The target is an ABM domain-containing protein: MTISVIANIKAKSDQKETLEALLKSVIEPTLQEEGCLKYELYISENDSSRYFFLEEWRSREDLNIHLASDYIQSLFGNIQSLIESSDIVEIKKI

The starting antibody Fv, numbered sequentially along each chain: VH: EVQLVESGGGLVQPGGSLRLSCAASGFSIEKYGIHWVRQAPGKGLEWVGLIFQLFSDIIYDPKFQDRATISADNSKNTAYLQMNSLRAEDTAVYYCARGKGVILRYWGQGTLVTVSS VL: DIQMTQSPSSLSASVGDRVTITCRASRDINYRVNWYQQKPGKAPKVLIYYASRLAEGVPSRFSGSGSGTDYTLTISSLQPEDFATYYCLQIYRFLATFGQGTKVEIK

Structure prediction before any mutation:
């Protein structure tokens, strides 16, 4: 059973470039994970400071391994001062 | 091919200092966590700390916080461990290892540091 | 700061034996444990990651299990090349801790 995730991340106005660089930096290593089925970063066309990850994971365990990875833990620790808000939700197609 | 080669070990007197090098090839050290691990003769593995340049993270085991400095020189693709105020119990083989995800898969061969008078 | 207590510290076994090594964390580590094999004069080699996942190229006679604070490495049928020292390692948030090791010796 696959897990689909949307992460909605809003940058502080003066931190957009720094945040974007860090978010991009985890795309390649994430795509190399065996359990990663989709990992795409988008920017809102209506709010240039708002980013979205669209993700799909092979299993709950694979998502948990991703969240435990050194680069994701480092990402989360380093973006807190750069973001205004974040909202990470699991979704399913209806 | 991913490789790590430690160097800079040797004999040091108590109270002295030493800087170890971890030369990397086959990957850029700024993109991965580089860990230092040591092993006293006949003893177990002991984690010293890491540097993860991509995120500006440098983390130490608290027992080494006051005496160790981990750094890197990207032009040489090399990480460093500086140890100060050395004691006999710091005698060990020092390894560097590359982290990726949840795994320390690639390790160097180790370099021996001997602290004796 | 998480402590890892590994047992036994050593054991003697014969080829073909089932071997079990345990590691106890001072608090819940939520599967964040890896198992390493080390032979004399060599660097450690990863066997198991995330408590139960077999690392690439590692024989299927190695397996890992556990949850919470208690984790186990099992070798189902010991082979001559398996005589080595085994370590558990946890990495939680930015700190890593090895167990003290288990030496597996030929009987």
């Amino acid at each position: 059973m696959t897990i689909s995730v949307i992460a909605n991340i809003k940058a502080k106005s003066d931190q957009k470039e720094t945040l974007e660089a860090l978010l991009k930096s985890v795309i390649e290593p994430t795509l190399q994970e065996e359990g990663c089925l989709k990992y795409e970063l988008y920017i809102s066309e209506n709010d240039s400071s708002r980013y979205f990850f669209l993700e799909e994971w092979r299993s709950r365990e694979d998502l948990n391994i991703h969240l435990a990875s050194d680069y994701i833990q480092s990402l989360f620790g380093n973006i807190q001062s750069l973001i205004e808000s974040s909202d990470i939700v699991e979704i399913k197609k209806i | 091919e991913v490789q790590l080669v430690e160097s800079g070990g040797g004999l040091v007197q108590p109270g002295g200092s030493l800087r170890l090098s971890c030369a990397a090839s086959g990957f850029s050290i700024e993109k991965y966590g580089i860990h230092w691990v040591r092993q006293a003769p006949g003893k177990g593995l002991e984690w010293v700390g890491l540097i993860f340049q991509l995120f500006s993270d440098i983390i130490y085991d608290p027992k080494f916080q006051d005496r160790a400095t981990i750094s890197a020189d990207n032009s040489k693709n090399t990480a460093y461990l500086q140890m100060n105020s050395l004691r006999a119990e710091d005698t060990a083989v020092y390894y560097c290892a590359r982290g990726k995800g949840v795994i320390l898969r690639y390790w160097g061969q180790g370099t021996l540091v001997t602290v004796s008078s | 700061d998480i402590q890892m207590t590994q047992s036994p510290s050593s054991l003697s076994a014969s080829v073909g034996d089932r071997v079990t090594i345990t590691c106890r964390a001072s608090r819940d580590i939520n599967y964040r444990v890896n198992w390493y094999q080390q032979k004399p004069g060599k660097a450690p080699k990863v066997l198991i990651y995330y408590a139960s996942r077999l690392a690439e190229g590692v024989p299927s006679r190695f397996s890992g299990s556990g949850s919470g604070t208690d984790y186990t490495l099992t070798i189902s049928s010991l082979q001559p090349e398996d005589f080595a020292t085994y370590y558990c390692l946890q990495i939680y948030r930015f700190l890593a801790t090895f167990g003290q090791g288990t030496k597996v010796e030929i009987k």

All structures and binding effects here were computed, and experiments would be needed to confirm them.

## Mutant 1

Heavy V102->P, light Y50->S and light F94->M together were predicted to bind far worse than the starting design, the first baseline. Heavy V102 had rested against target I65 and A68, light Y50 against E61, N64 and I65, and light F94 against Q73. The mutant had no reliable pose. Proline's backbone constraint or the lost rings may have contributed.

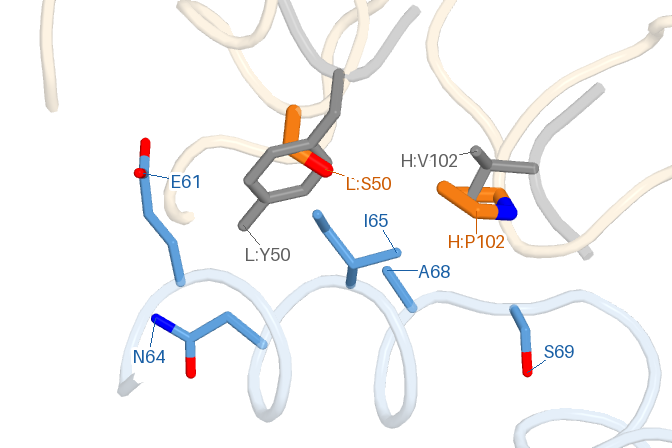
Heavy V102->P and light Y50->S near target E61, N64, I65 and A68, with old side chains gray, new ones orange and target residues blue. In every panel, a dashed line is a polar contact in that particular model; only those that persist from model to model count as bonds in the text.

## Mutant 2

With light I91->L, R93->N and F94->R, predicted binding improved. In CDR-L3, position 91 made no steady target contact, and 93 only grazed target Q73, before and after. Position 94 shifted from target Q73 to S74. Arginine plausibly suited this polar patch better than phenylalanine, though its effect was not isolated. This became the baseline.

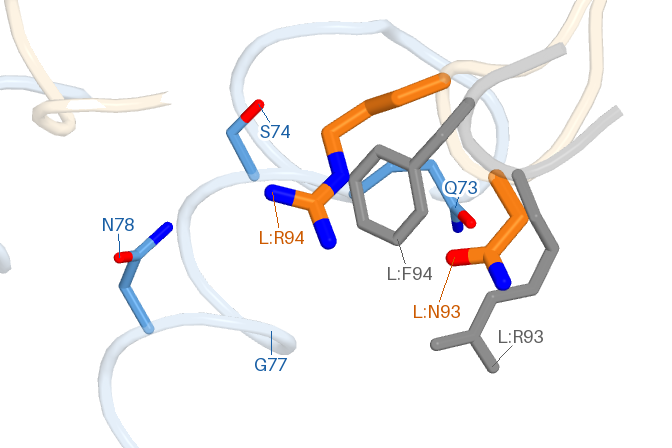
Light F94->R and R93->N beside target Q73 and S74.

## Mutant 3

Heavy D57->E, heavy V102->F and light Y50->F scored far below the baseline. Heavy D57 had hydrogen-bonded to target S74 and N78. No dependable pose emerged, so a longer acid misplacing those bonds, or a ring crowding target I65 and A68, remained conjecture.

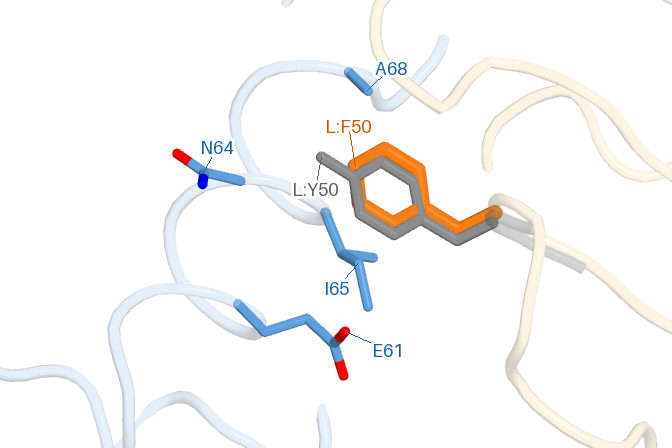
Light Y50->F, overlaid on the baseline pose, near target E61, N64 and I65.

## Mutant 4

Pairing heavy F52->T with V102->M was predicted to impair binding severely. The CDR-H2 ring of F52 had lain against target D70, Y71 and S74, a surface threonine was probably too small to cover. The mutant could not be placed reliably, and methionine may have shared the blame.

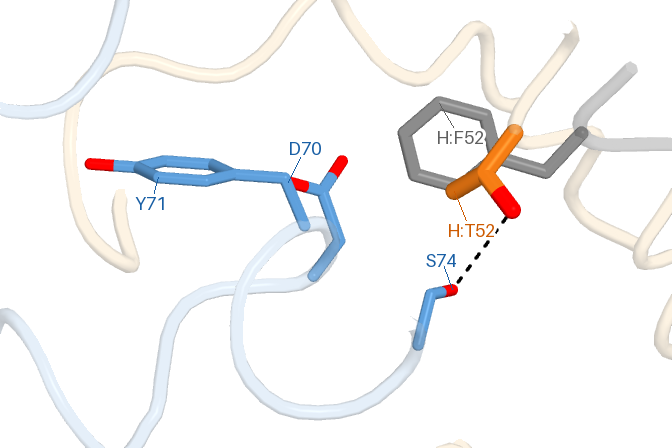
Heavy F52->T beside target D70, Y71 and S74.

## Mutant 5

Predicted binding fell sharply with heavy F55->L, light S52->A and light R53->G. Heavy F55 had nestled among target L22, Y71, S74 and L75, while light S52 only brushed E61. Light R53, though near the like-charged target R58, had formed salt bridges with E61 and D62, which glycine cannot do. The new pose was uncertain.

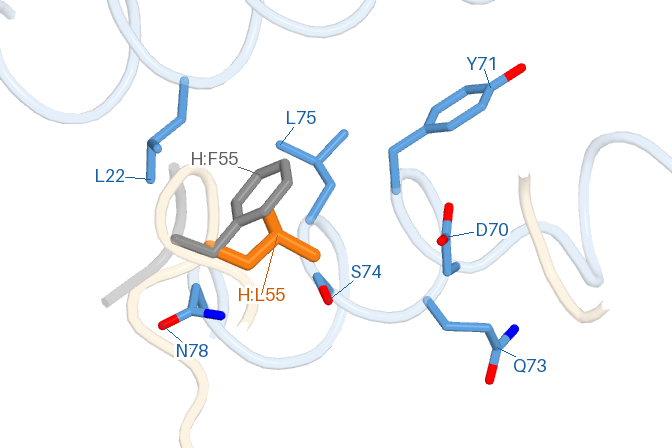
Heavy F55->L, overlaid on the baseline pose, near target L22, Y71, S74 and L75.

## Mutant 6

The swaps heavy G33->A and light R32->L scored above the baseline. Heavy 33 still only skimmed target D70, and light 32 in CDR-L1 still leaned on target A68. Leucine may have matched alanine's methyl group better than charged arginine did, although the unchanged contacts could not settle which swap helped. Both were kept.

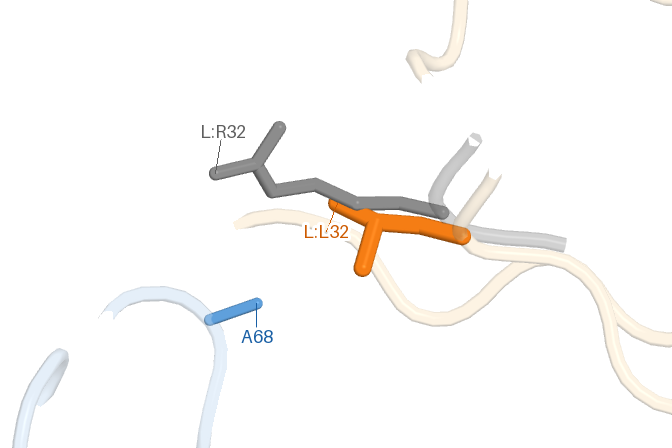
Light R32->L next to target A68.

## Mutant 7

A mutant carrying heavy F55->L and G101->F was predicted to bind much worse. G101 in CDR-H3 had held target D70 through backbone hydrogen bonds, and a ring might have disturbed that close approach. Leucine also offered less surface around target Y71 and L75. With no trustworthy pose, both ideas were inferences.

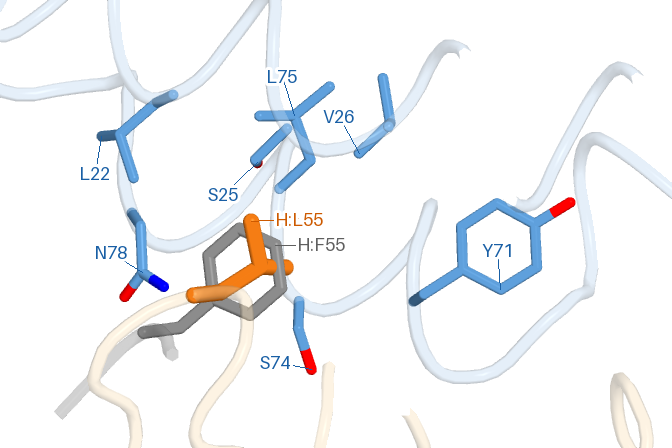
Heavy F55->L among target L22, Y71, L75 and N78.

## Mutant 8

Heavy G101->S with V102->I left predicted binding essentially unchanged. Serine kept the bond between backbones at target D70 but lost glycine's other bond there, and isoleucine covered target I65 and A68 as valine had. Heavy F55 gained a backbone hydrogen bond to target N78, and light R94 a hydrogen bond to S74. Gains and losses may have cancelled, and the baseline stayed.

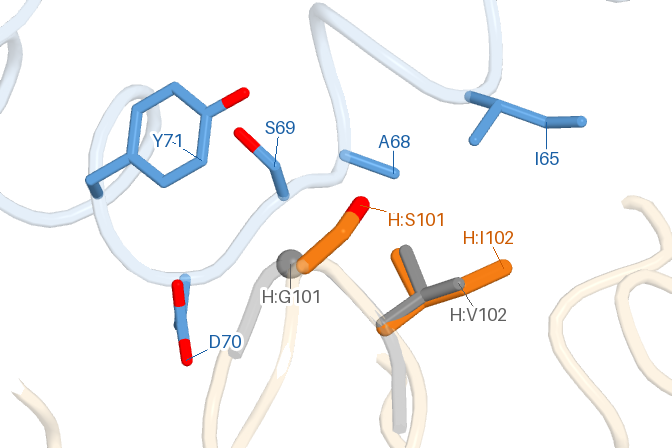
Heavy G101->S and V102->I near target I65, A68 and D70.

## Mutant 9

Combining heavy F55->R and light R94->Y was predicted to diminish binding greatly. Light R94 had only lightly touched target Q73 and S74, whereas heavy F55 had occupied the largely hydrophobic site around L22, Y71 and L75. Burying a charge there would likely be costly, but no convincing pose was found.

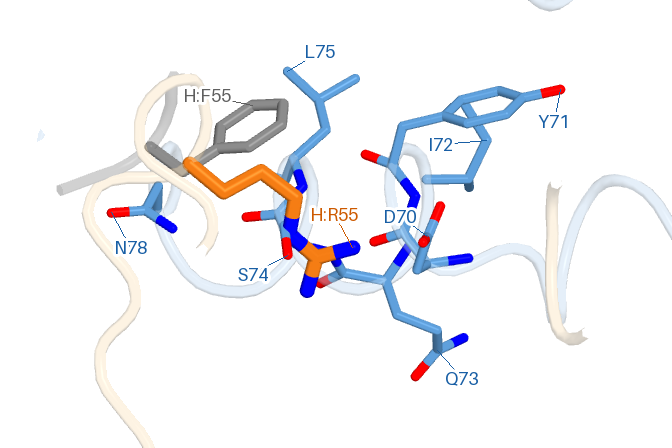
Heavy F55->R, overlaid on the baseline pose, near target Y71, S74, L75 and N78.

## Mutant 10

Heavy F55->I plus light S52->R scored well below the baseline. Isoleucine retained target S74 and N78, adding a backbone bond to the latter, but no longer reached L22, Y71 or L75. Hydrogen bonds also vanished from heavy D57, K100 and G101 to target N78, Q32 and D70, respectively. A new salt bridge from light R52 to target E61 apparently could not compensate.

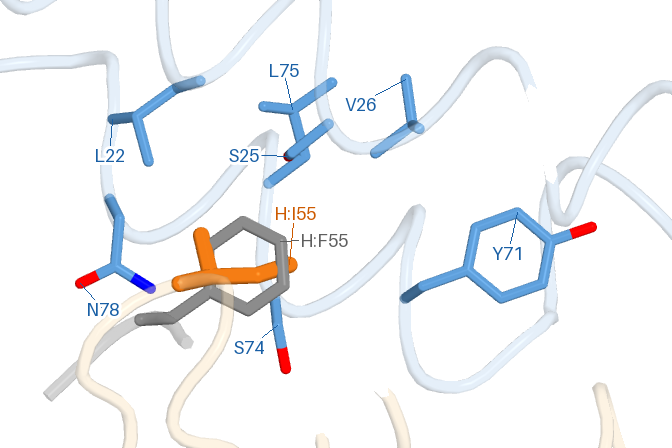
Heavy F55->I with target L22, Y71, S74, L75 and N78.

## Mutant 11

Together, heavy V102->I and light A96->Y were predicted to boost binding. The slightly larger isoleucine met the same target residues, I65 and A68, and light 96 had no steady target contact in either form. The contacts did not explain the gain, and isoleucine had brought no net benefit alongside heavy G101->S. Both swaps entered the baseline.

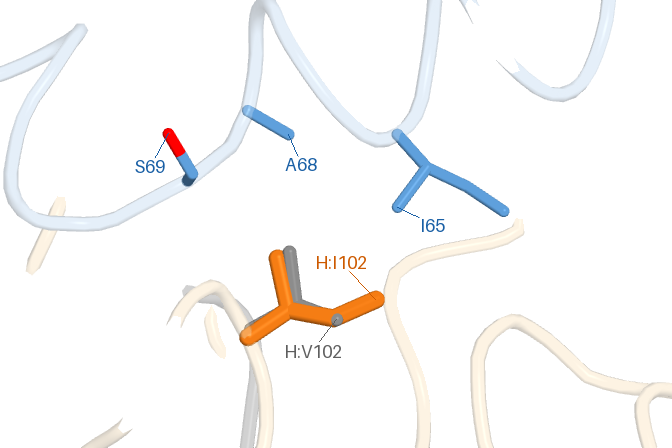
Heavy V102->I against target I65 and A68.

## Mutant 12

Under heavy D57->N and G101->W, predicted binding was greatly reduced. Asparagine kept the hydrogen bond to target S74 but dropped N78. Tryptophan reached target E33 and Y71 and preserved the bond between backbones at D70, while losing the other. Light Y50 gained packing and a hydrogen bond with target N64. The lost bonds, or strain from the bulky ring, presumably outweighed these additions.

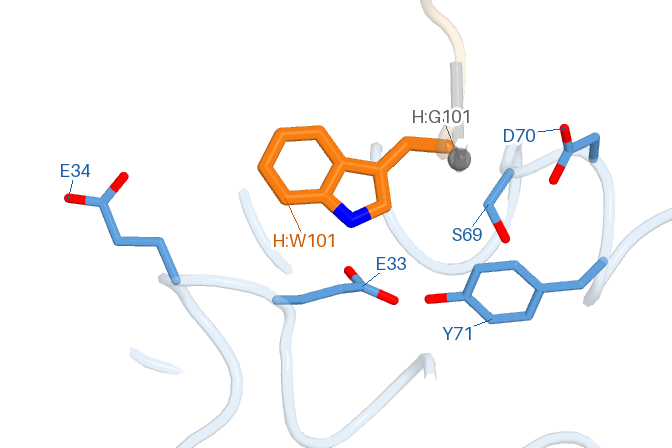
Heavy G101->W near target E33, D70 and Y71.

## Mutant 13

The heavy S56->D and G99->S mutant was predicted to bind worse. Position 56 stayed without steady target contact. Serine 99 turned a faint touch on target D70 into a hydrogen bond, and heavy I102 reached target S69. However, heavy G101 lost its bonds to D70, and heavy F55 its contact with target Y71. The new bond may have displaced more useful ones.

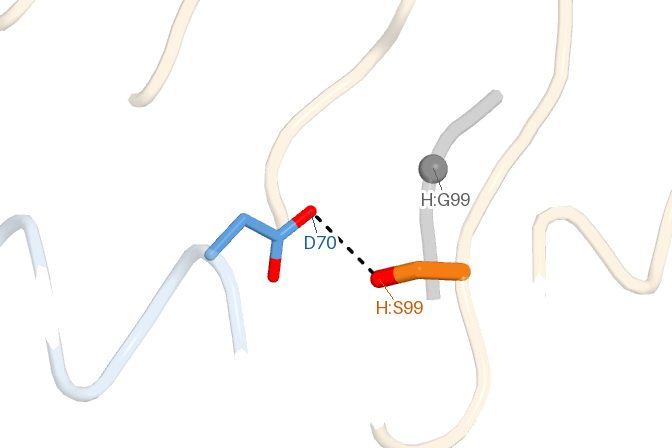
Heavy G99->S beside target D70.

## Mutant 14

Heavy F55->Y, heavy D57->G and light L32->P ranked far below the baseline in predicted binding. Tyrosine kept phenylalanine's contacts, added target V26 and hydrogen-bonded to S25. Glycine, though, gave up target S74 and N78, and proline left A68. Heavy I102 gained target S69, while heavy G101 lost a bond to D70. The losses probably dominated, leaving tyrosine's own merit unknown.

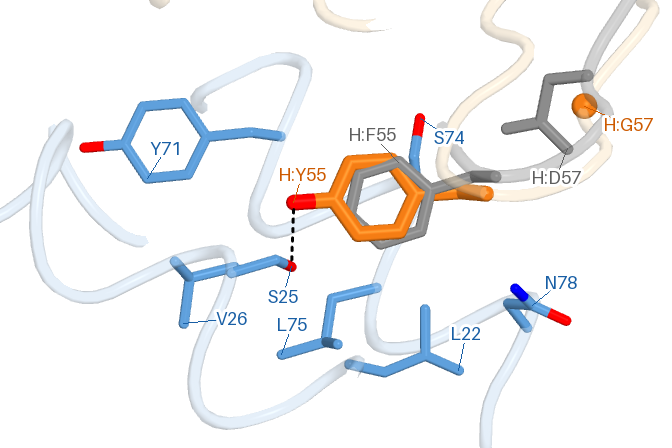
Heavy F55->Y and D57->G near target S25, V26, S74 and N78.

## Mutant 15

Light L32->A with R94->S was predicted to impair binding strongly. Alanine fell short of target A68. Serine lost arginine's hydrogen bond to target S74 and only grazed Q73. Heavy I102 picked up target S69 and light Y50 picked up N64, but the shortened side chains seemingly sacrificed more.

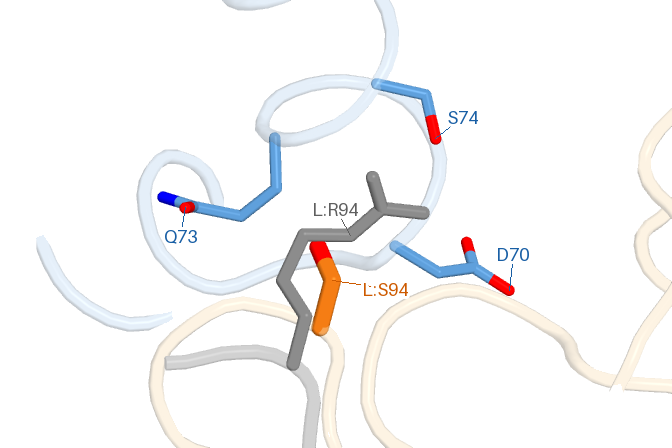
Light R94->S near target Q73 and S74.

## What the predictions favor

Mutant 11 was the best design, with a confidently modelled interface and far better predicted binding than the start. It carried heavy G33->A and V102->I, and light R32->L, I91->L, R93->N, F94->R and A96->Y.

Its sequence: VH: EVQLVESGGGLVQPGGSLRLSCAASGFSIEKYAIHWVRQAPGKGLEWVGLIFQLFSDIIYDPKFQDRATISADNSKNTAYLQMNSLRAEDTAVYYCARGKGIILRYWGQGTLVTVSS VL: DIQMTQSPSSLSASVGDRVTITCRASRDINYLVNWYQQKPGKAPKVLIYYASRLAEGVPSRFSGSGSGTDYTLTISSLQPEDFATYYCLQLYNRLYTFGQGTKVEIK

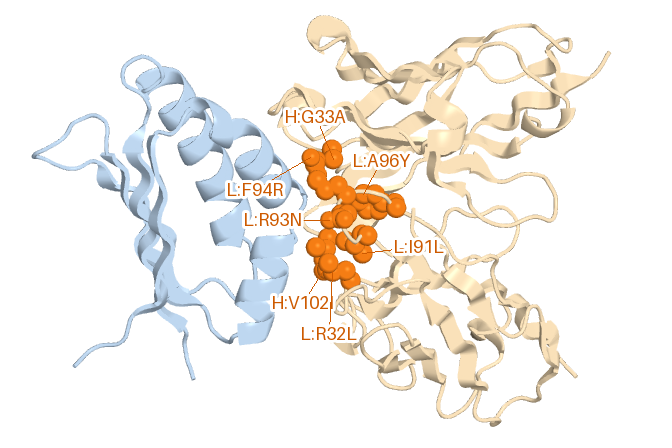
The whole final complex, with the target pale blue, the binder pale orange and side chains that differ from the start as orange spheres.

The predictions favored aromatic rings at heavy 52 and 55, covering the target's helical surface around L22, Y71 and L75. They favored aspartate at heavy 57 for target S74 and N78, and a small residue at heavy 101 whose backbone could bond to target D70. Medium aliphatic side chains suited the target I65 and A68 patch: isoleucine or valine at heavy 102, and leucine at light 32. Light Y50 covered target E61 and I65, light R53 paired with the acidic E61 and D62, and light R94 reached Q73 and S74.

Since swaps always came in groups, these preferences remained inferences. The combinations to avoid were those that removed the heavy-chain rings, put bulk at heavy 101, shortened light 32, 53 or 94, or traded established hydrogen bonds to target D70 and N78 for new contacts.